# Redesigning a Two-Helix Grip on an Ester Cyclase

## The two sequences

The target is an ester cyclase from the Terrabacteria group, possibly one domain of a longer protein: MIASADVSVVRQMIERAFNAGDLSAVDELLSPEAVDHQEQPGVNFPAHLKGVISMLRAAFPDLHFEIQHLMADGEIVAMNSVMTGTHLGPMRDLPATGRPVQVRHMHFVRVVEGRGTELWHLWDTPGLMRQLTAPAPV

The binder is an 87-residue minibinder, and it begins as: NKLTEEEGEERQELRLEVGDEAKKEFDKKKAKSGKKLSKKEEDKELYKEVKKVAKKKVKGDKNYSDKDVKELAKYAKIYLDLQEELN

Backbone model:
């Protein structure tokens, strides 16, 4: 069995922070200076990520990320996952819709000395919005 | 006046189009302005742009009442909020 310490960082982030709601895992698994390349300069990525996780878990109390692929090449860990949940809590200005969702997430993380230092990612936010606001089936 | 399945899908796509176009126009104006706004002020200005784009997109379309236009702008803005939060 081959295990990479770098993929373990990303796996733990998914299982502990997202799936179990243990936000202390974010501080353990990310460098304090970690950056999200999708965010504006100056954003504190670890703090922002905790906010995102909190918002998602409040909106989708049954939130679950299922890892589809997880691999590393050098310092870069690549992962794709599917987030599932039922929209049962408020999400900013969007009241609960009761709708189930399946949302794909693509994620590349640079891991250095056992901590995530850089993130590139894309959420299928258009797909999420379509699912939450879809017309009722006829 | 029930919407067909195709018309319903078109309305969902229009929300995304309105959002994306409004964000693009907002960013252009922000870059030209050089004016620094608080996050709350920027959010208000972005929503004004969303409303403007929504009205323009459906101008003259009798399938869109004033309520439909307001709903279009509301959901387009929610989409942009989710984009900002998640990405």
């Amino acid at each position: 069995m081959i295990a990479s310490a770098d993929v373990s960082v990303v796996r733990q982030m998914i299982e502990r922070a997202f799936n179990a709601g243990d936000l202390s895992a974010v501080d353990e698994l990310l460098s304090p200076e970690a950056v999200d390349h999708q965010e504006q300069p100056g954003v504190n990525f670890p703090a922002h990520l905790k906010g995102v996780i909190s918002m998602l878990r409040a909106a989708f109390p049954d939130l679950h990320f299922e890892i589809q692929h997880l691999m590393a090449d050098g310092e870069i860990v690549a992962m794709n996952s599917v987030m599932t949940g039922t929209h049962l809590g408020p999400m900013r200005d969007l009241p609960a819709t009761g709708r189930p969702v399946q949302v794909r997430h693509m994620h590349f993380v640079r891991v250095v000395e056992g901590r995530g230092t850089e993130l590139w990612h894309l959420w299928d936010t258009p797909g999420l919005m379509r699912q939450l606001t879809a017309p009722a089936p006829v | 006046n029930k919407l067909t399945e195709e018309e319903g899908e078109e309305r969902q796509e229009l929300r995304l189009e309105v959002g994306d176009e409004a964000k693009k126009e907002f960013d252009k104006k922000k870059a030209k302005s050089g004016k620094k706004l608080s996050k709350k002020e920027e959010d208000k200005e972005l929503y004004k742009e969303v409303k403007k784009v929504a009205k323009k997109k459906v101008k003259g379309d009798k399938n869109y009442s004033d309520k439909d236009v307001k709903e279009l702008a509301k959901y387009a803005k929610i989409y942009l909020d989710l984009q900002e939060e998640l990405n």

## The site

The binder grips with its first and third helices. In the starting model, helix 1 lies by the target's helical stretch from Pro126 to Thr133, where binder Gln12, Glu13 and Leu16 make contact. Helix 3 crosses the same stretch with Tyr75 and Tyr79, then runs past the target's Arg92 and Met55 to Leu56 and Trp123, which binder Leu86 and Asn87 reach. The surface is mostly oily, with positive charges at Arg92 and Arg130.

No experiment has checked any of this: the structures and the effects of each change are computed predictions. Each mutant is compared with the running best, which is replaced only when a mutant is favored over it.

## Helix 1 beside Met129 and Thr133

Problem: Take E7Q + Y75A, one change early in helix 1 and one in helix 3. Is the pair an improvement?

Solution: E7Q + Y75A is disfavored by the calculation, and the start stays the running best. Residue 7 has no steady target contact before or after. Tyr75 packs on the target's Met129 and Thr133, while Ala75 only grazes Met129. Binder Gln12 also loses its hydrogen bond to the backbone of Thr133. Alanine is probably too small to cover this patch, though the pair does not separate the two changes.

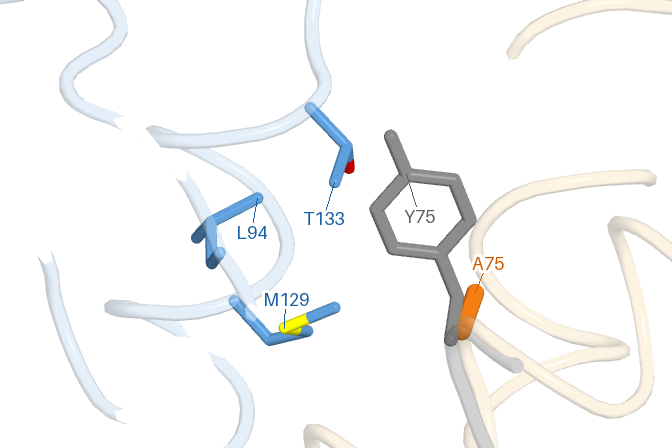
Close-up of Y75A with the target's Leu94, Met129 and Thr133; the old side chain is gray, the new one orange and the target's residues blue. In every panel, a dashed line is a polar contact in that particular model; the discussion ignores those that don't recur across predictions.

Problem: G8F + N87I puts oily side chains near the start of helix 1 and in the loop after helix 3. What follows?

Solution: The calculation disfavors G8F + N87I, so the running best is unchanged. Phe8 gains packing on the target's Thr133, Ala134 and Pro135, and binder Glu9 and Asp81 gain salt bridges to Arg130 and Arg92. Against that, Ile87 gives up Asn87's hydrogen bonds to Thr125 and the Trp123 backbone, settling by Gln38, Glu39 and His121. Gln12 loses all its hydrogen bonds. The likely cost is lost polar pairing, which isoleucine's side chain cannot replace.

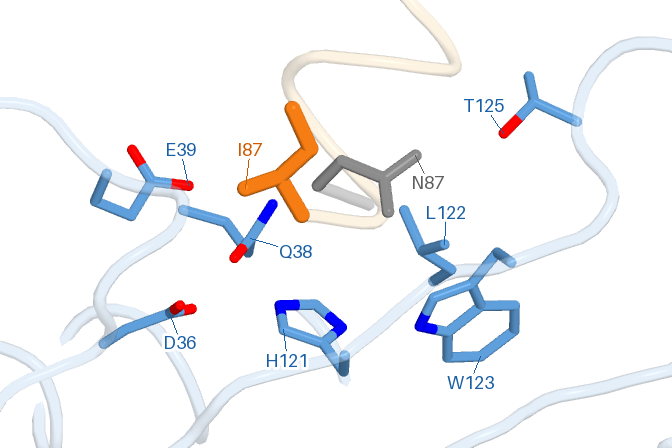
Close-up of N87I with the target's Asp36, Gln38, Glu39, His121, Leu122, Trp123 and Thr125.

Problem: G8R + Q12A makes two changes one helical turn apart in helix 1. Does the exchange pay?

Solution: G8R + Q12A is neither favored nor disfavored, and the running best stands. Gln12 packs on the target's Arg130 and hydrogen-bonds to Thr133 and to the backbone of both residues; Ala12 has no steady contact. Arg8 now packs on Pro135, which Gly8 only brushes. Perhaps the longer side chain at 8 offsets the loss at 12, but the pair cannot show it.

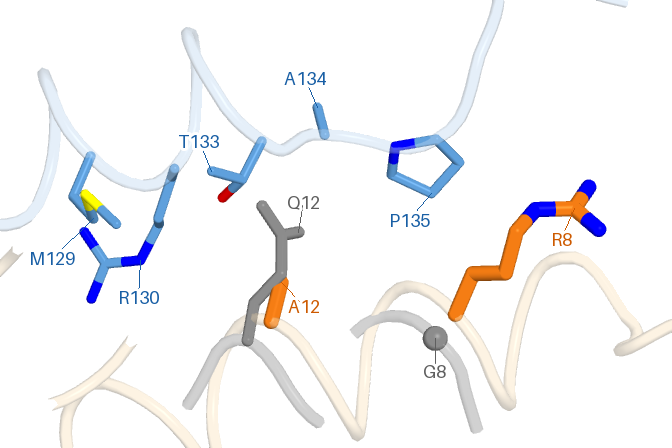
Close-up of G8R and Q12A with the target's Met129, Arg130, Thr133, Ala134 and Pro135.

Problem: R15K swaps one positive side chain for another in helix 1. Does it matter?

Solution: R15K is neutral in the calculation, and the running best is kept. Both arginine and lysine make only marginal contact with the target's Thr133. With the charge preserved and so little contact at stake, a flat result is unsurprising.

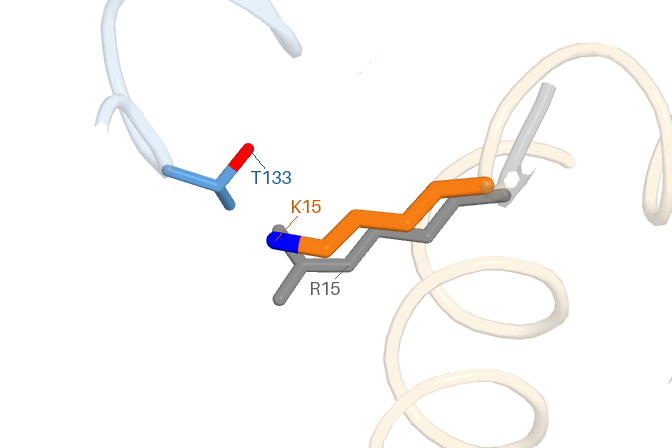
Close-up of R15K with the target's Thr133.

## Helix 3 and helix 1 across Pro126 and Arg130

Problem: Y79T shortens a tyrosine in the middle of helix 3. What is the effect?

Solution: Y79T is disfavored by the calculation; the running best remains. Tyr79 packs on the target's Thr125, Pro126 and Met129, but Thr79 keeps only Met129. Binder Leu82 picks up Thr125 and Gln12 picks up Pro126, yet Gln12 loses its hydrogen bonds. Threonine probably lacks the size and the aromatic ring to fill this place.

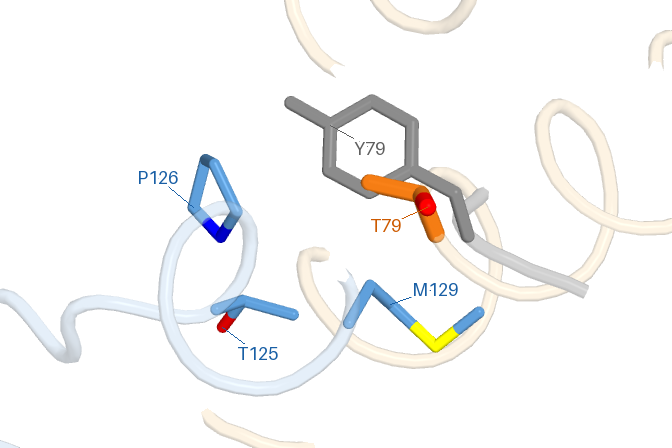
Close-up of Y79T with the target's Thr125, Pro126 and Met129.

Problem: E13P + L16V alters two neighboring contact positions in helix 1. How does it score?

Solution: The calculation strongly disfavors E13P + L16V, and the running best does not move. Glu13's salt bridge to the target's Arg130 is gone, since proline carries no charge. Leu16 packs on Pro126, Met129 and Arg130, whereas the smaller Val16 holds only Pro126. Losing charge pairing and oily cover together may explain the size of the drop, but the shares are unknown.

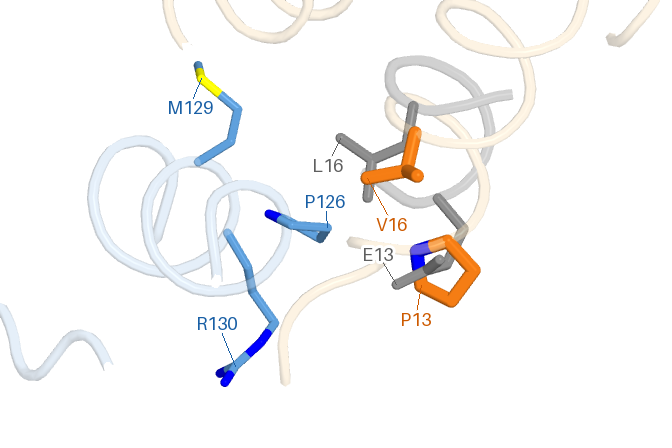
Close-up of E13P and L16V with the target's Pro126, Met129 and Arg130.

Problem: Y79S + N87I changes the middle of helix 3 and the loop beyond it. Is it an advance?

Solution: Y79S + N87I is strongly disfavored, leaving the running best in place. The model gives no dependable placement for either new side chain, so their contacts cannot be read. What is at risk is Tyr79's packing on the target's Thr125, Pro126 and Met129, and Asn87's hold on Trp123 and Thr125. Serine is much smaller than tyrosine, which may contribute.

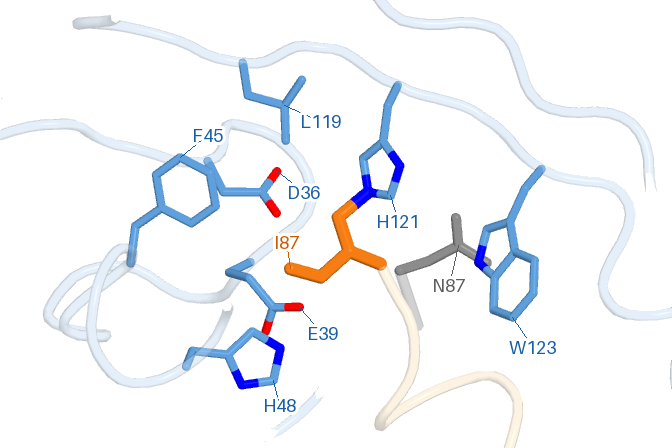
Close-up of N87I with the target's Asp36, Glu39, Phe45, His48, Leu119, His121 and Trp123.

Problem: G8E + Q12F brings a charge and an aromatic ring to helix 1. Do they help?

Solution: G8E + Q12F comes out level, so the running best holds. Phe12 trades Gln12's hydrogen bonds for packing on the target's Met129 and Arg130, and Glu8 packs on Pro135. Binder Glu9 gains a salt bridge to Arg130, while Leu16 loses Met129 and Arg130. Gained oily contact may roughly balance lost polar contact.

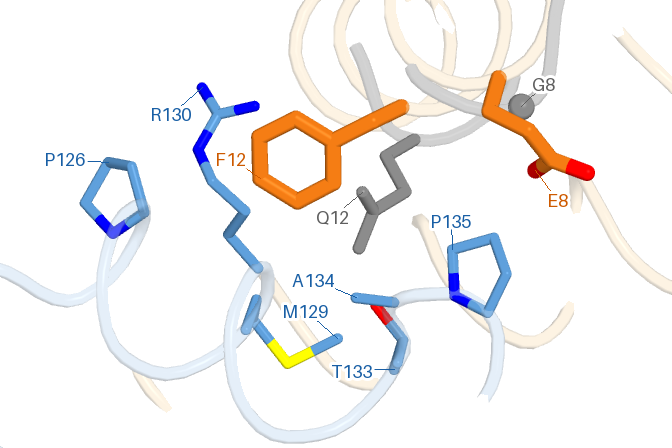
Close-up of G8E and Q12F with the target's Pro126, Met129, Arg130, Thr133, Ala134 and Pro135.

## The end of helix 3: Met55, Arg92 and Trp123

Problem: E85M replaces a charged side chain with an oily one near the end of helix 3. Is the charge worth more?

Solution: E85M is favored by the calculation and becomes the running best. Glu85 packs on the target's Met55 and pairs with Arg92; Met85 packs on Met55, Met91 and Arg92. Binder Asp81 now forms a salt bridge to Arg92, and Leu82 reaches Leu128 and Met129, although Asn87 lets go of Trp123 and Thr125. An oily side chain probably suits the two methionines better, with Asp81 still answering the arginine's charge.

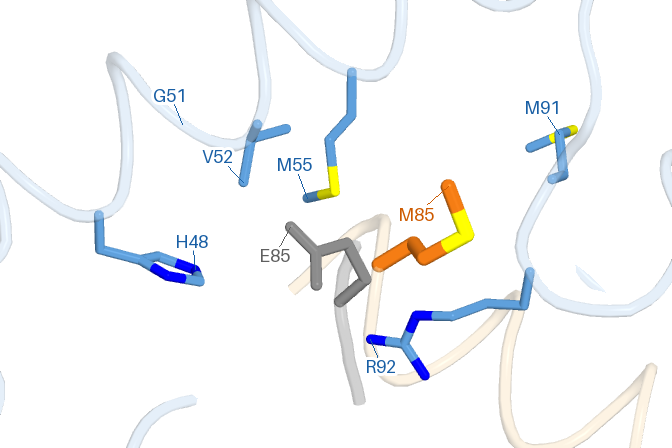
Close-up of E85M with the target's His48, Gly51, Val52, Met55, Met91 and Arg92.

Problem: On this new background, D81Y + L86S changes two more helix 3 positions. What happens?

Solution: D81Y + L86S is strongly disfavored, and E85M remains the running best. Tyr81 packs on the target's Met55 and Arg92 but forfeits the salt bridge to Arg92. Leu86 packs on Leu56 and Trp123; Ser86 keeps only Trp123, and its backbone hydrogen bond shifts from Trp123 to His121. Small, polar serine is likely a poor cover for this oily pocket, though the loss at 81 may count too.

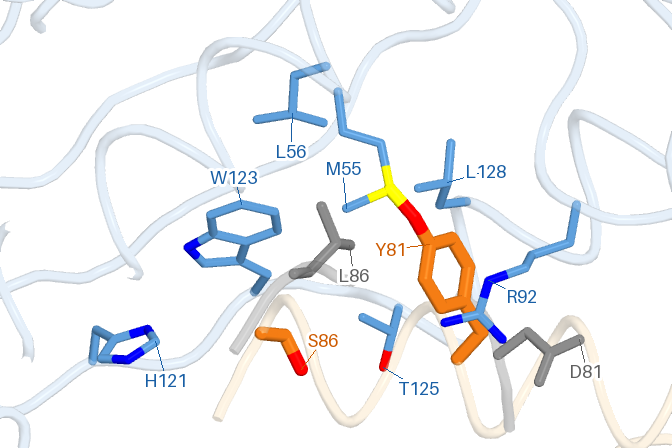
Close-up of D81Y and L86S with the target's Met55, Leu56, Arg92, His121, Trp123, Thr125 and Leu128.

Problem: E13W + N87S pairs a bulky change in helix 1 with a small one in the last loop. Which way does it go?

Solution: The calculation disfavors E13W + N87S; the running best is unchanged. Trp13 finds no steady contact, so the salt bridge to the target's Arg130 disappears, and Gln12 loses its hydrogen bond to that residue's backbone. Ser87 keeps the backbone hydrogen bond to His48 and exchanges packing on Gln38 for a hydrogen bond to Glu39. The uncharged tryptophan may be the costlier change, but this is not isolated.

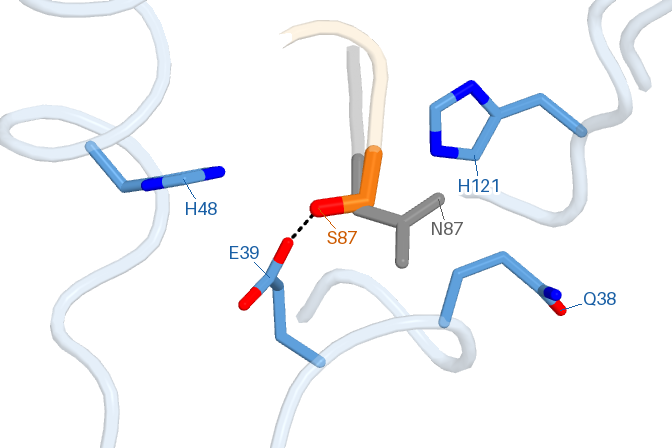
Close-up of N87S with the target's Gln38, Glu39, His48 and His121.

Problem: L86V trims the last residue of helix 3 slightly. Is so small a change tolerated?

Solution: L86V is disfavored, and the running best stays. Val86 still packs on the target's Trp123 but loses Leu56 and the backbone hydrogen bond to Trp123. Valine is oily but shorter, so it probably fails to span both residues.

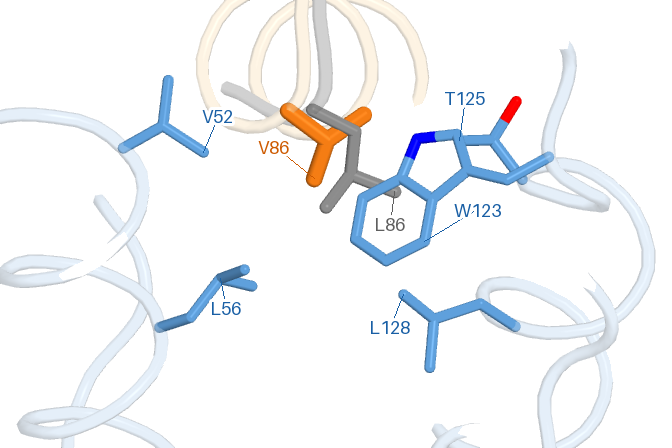
Close-up of L86V with the target's Val52, Leu56, Trp123, Thr125 and Leu128.

## Both helices around Thr125, Pro126 and Met129

Problem: E5K + R15A changes two helix 1 positions at the margin of the interface. Can they matter?

Solution: E5K + R15A is favored by the calculation and is carried forward as the running best. Residue 5 has no steady contact in either form, and residue 15 goes from brushing the target's Thr133 to brushing Met129. Elsewhere, binder Leu82 gains Thr125, and Asn87 gains Leu122 and a hydrogen bond to the Trp123 backbone, while Tyr75 and Ile78 lose Met129. These contacts do not clearly explain the gain, and neither change can claim it.

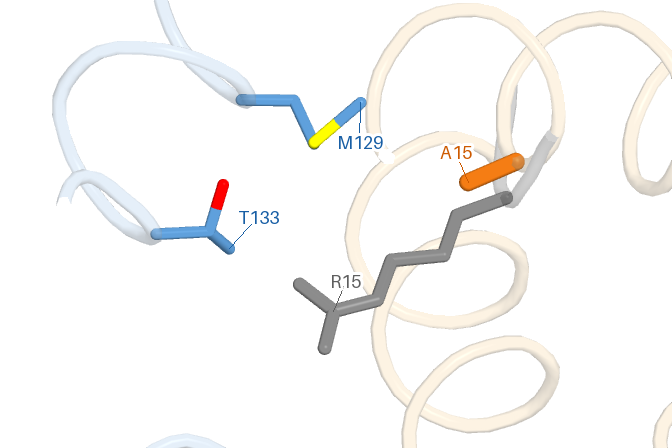
Close-up of R15A with the target's Met129 and Thr133.

Problem: L16H + Q83A touches one contact residue on each helix. What does the calculation say?

Solution: L16H + Q83A is strongly disfavored, so the running best stands. His16 keeps the target's Pro126 but loses Met129. Ala83 gives up Gln83's hydrogen bond to Thr125 and barely reaches it. Binder Leu82 also loses Thr125 and Leu128. Histidine is more polar than leucine and probably suits this oily patch less, but the two changes are not separated.

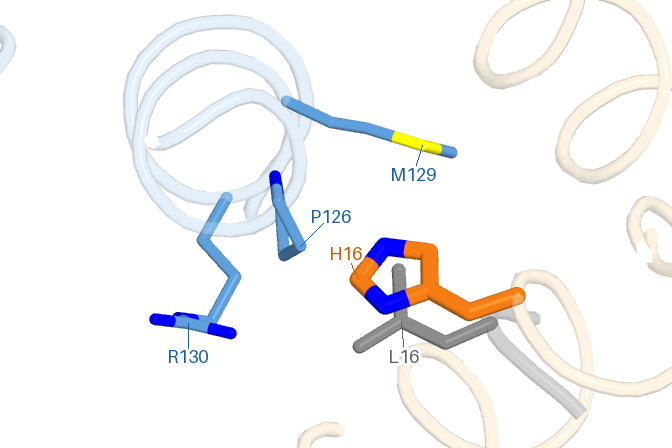
Close-up of L16H with the target's Pro126, Met129 and Arg130.

Problem: Q12A + M85E shortens residue 12 and restores the original glutamate at 85. Is anything gained?

Solution: Q12A + M85E is disfavored, and the running best is retained. Ala12 loses the hydrogen bonds to the target's Arg130 backbone and Thr133. Glu85 regains its salt bridge to Arg92 and still packs on Met55, but neighboring Glu84 loses its own bridge to Arg92, and Leu82 loses Thr125 and Leu128. The result agrees with the earlier gain from E85M: a second charge partner for Arg92 seems to add little.

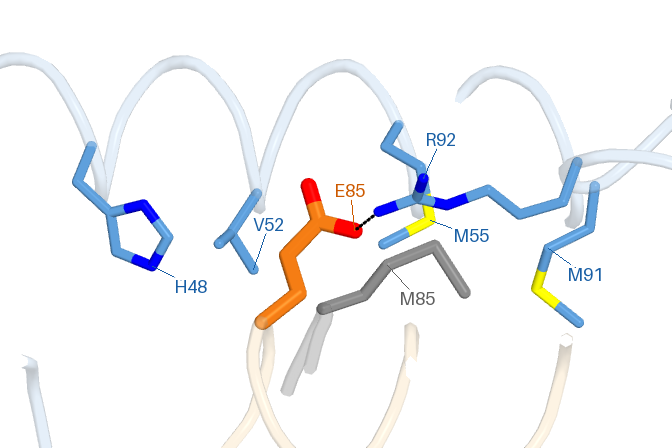
Close-up of M85E with the target's His48, Val52, Met55, Met91 and Arg92.

Problem: L16A + D81G strips side chain from both helices. How much is lost?

Solution: The calculation strongly disfavors L16A + D81G, and the running best is unchanged. Ala16 has no steady contact where Leu16 packs on the target's Pro126 and Met129. Gly81 loses the salt bridge to Arg92, and Glu13's bridge to Arg130 goes as well. Both replacements are probably too small to hold their places.

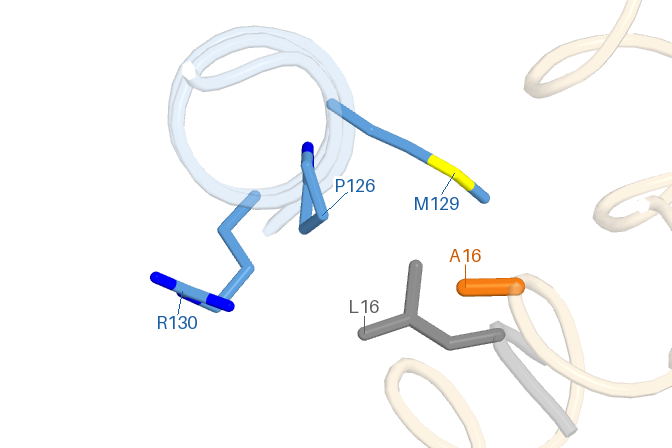
Close-up of L16A with the target's Pro126, Met129 and Arg130.

Problem: E13A + D81M removes a negative charge from each helix. Does the interface suffer?

Solution: E13A + D81M is neither favored nor disfavored; the running best is kept. The salt bridges to the target's Arg130 and Arg92 both vanish. In return, Met81 packs on Met91, Arg92 and Leu94, and binder Lys77 forms a salt bridge to Asp93. Methionine's oily reach may make up for the lost charge pairs.

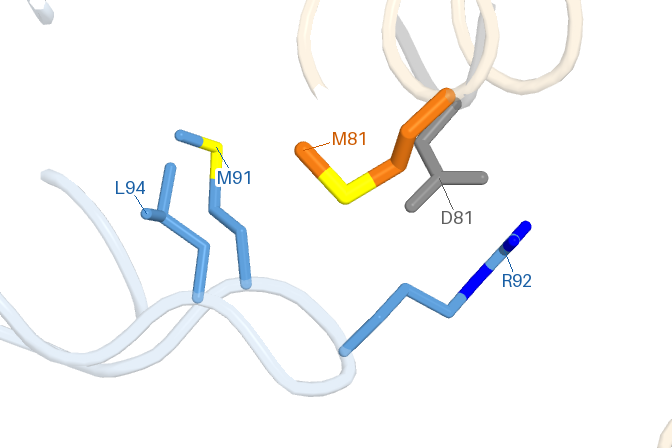
Close-up of D81M with the target's Met91, Arg92 and Leu94.

Problem: L16R + L86F enlarges a leucine on each helix. Is bigger better?

Solution: L16R + L86F is strongly disfavored, and the running best holds. Arg16 keeps the target's Pro126 but not Met129, and Glu13 loses its salt bridge to Arg130. Phe86 packs on Leu56, Trp123 and Leu128, yet drops Thr125 and the backbone hydrogen bond to Trp123. A positive charge near Arg130 is a plausible problem, though Phe86 may share the blame.

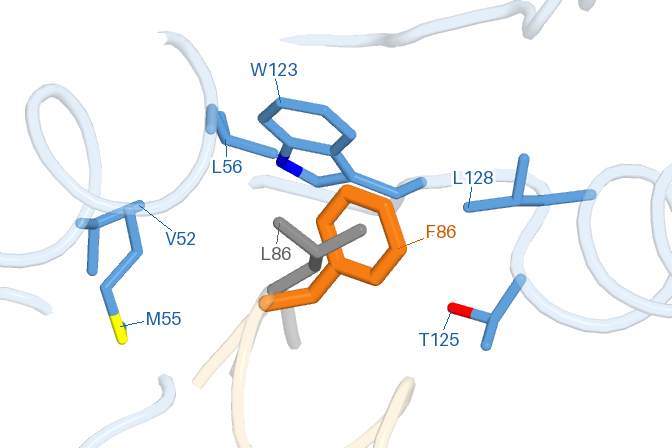
Close-up of L86F with the target's Val52, Met55, Leu56, Trp123, Thr125 and Leu128.

Problem: L16I keeps residue 16 oily and the same size, changing only its branching. Does it pass?

Solution: L16I is disfavored, so E85M + E5K + R15A remains the running best. Ile16 holds the target's Pro126 and Met129 and even adds Arg130, so its own contacts do not explain the result. The losses appear on helix 3 and beyond, where Leu86 releases Thr125 and Asn87 releases Leu122 and the Trp123 backbone.

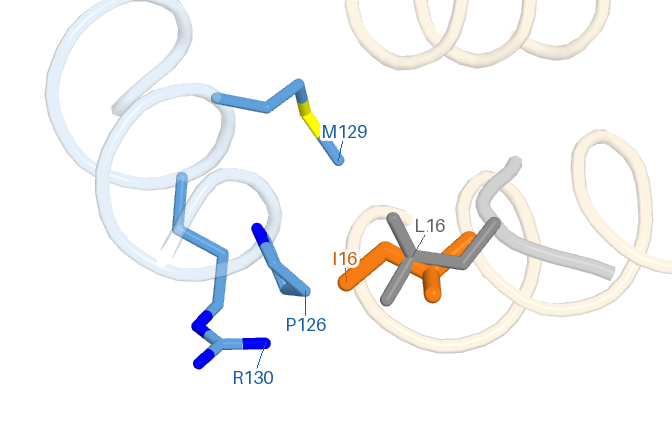
Close-up of L16I with the target's Pro126, Met129 and Arg130.

## The finished interface

The best design carries E5K, R15A and E85M, and the calculation strongly favors it over the start: NKLTKEEGEERQELALEVGDEAKKEFDKKKAKSGKKLSKKEEDKELYKEVKKVAKKKVKGDKNYSDKDVKELAKYAKIYLDLQEMLN

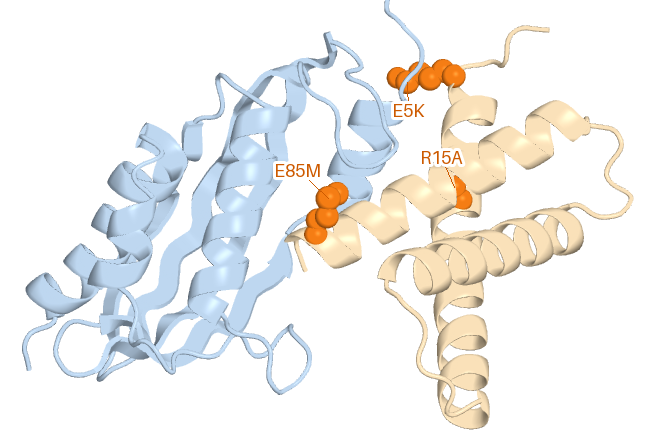
The whole final complex, with the target pale blue, the binder pale orange and the side chains that differ from the start shown as orange spheres.

## What this target wants from a binder

The predictions favor an oily core with polar contacts around it. Position 16 wants leucine against the target's Pro126 and Met129: isoleucine alone is disfavored, and valine, histidine, alanine and arginine all appear in strongly disfavored pairs. Position 79 wants a large aromatic such as tyrosine, since threonine alone is disfavored. Position 86 wants leucine against Leu56 and Trp123; valine alone falls short, and serine and phenylalanine do badly in company. Position 85 favors methionine over glutamate beside Met55.

Other positions are less settled. Tyrosine at 75, glutamine at 83 and asparagine at 87 look worth keeping, but their replacements were tried only in pairs. Position 12 tolerates alanine or phenylalanine when residue 8 changes too. Negative charges at 13 and 81 can pair with Arg130 and Arg92, yet losing both is tolerated when methionine fills 81, so they are useful rather than essential. Position 15 accepts lysine, and alanine there belongs to a favored pair.

What the predictions advise against is shrinking the oily contacts, placing polar or charged side chains at 16, and assuming that more contacts at one residue mean a better design.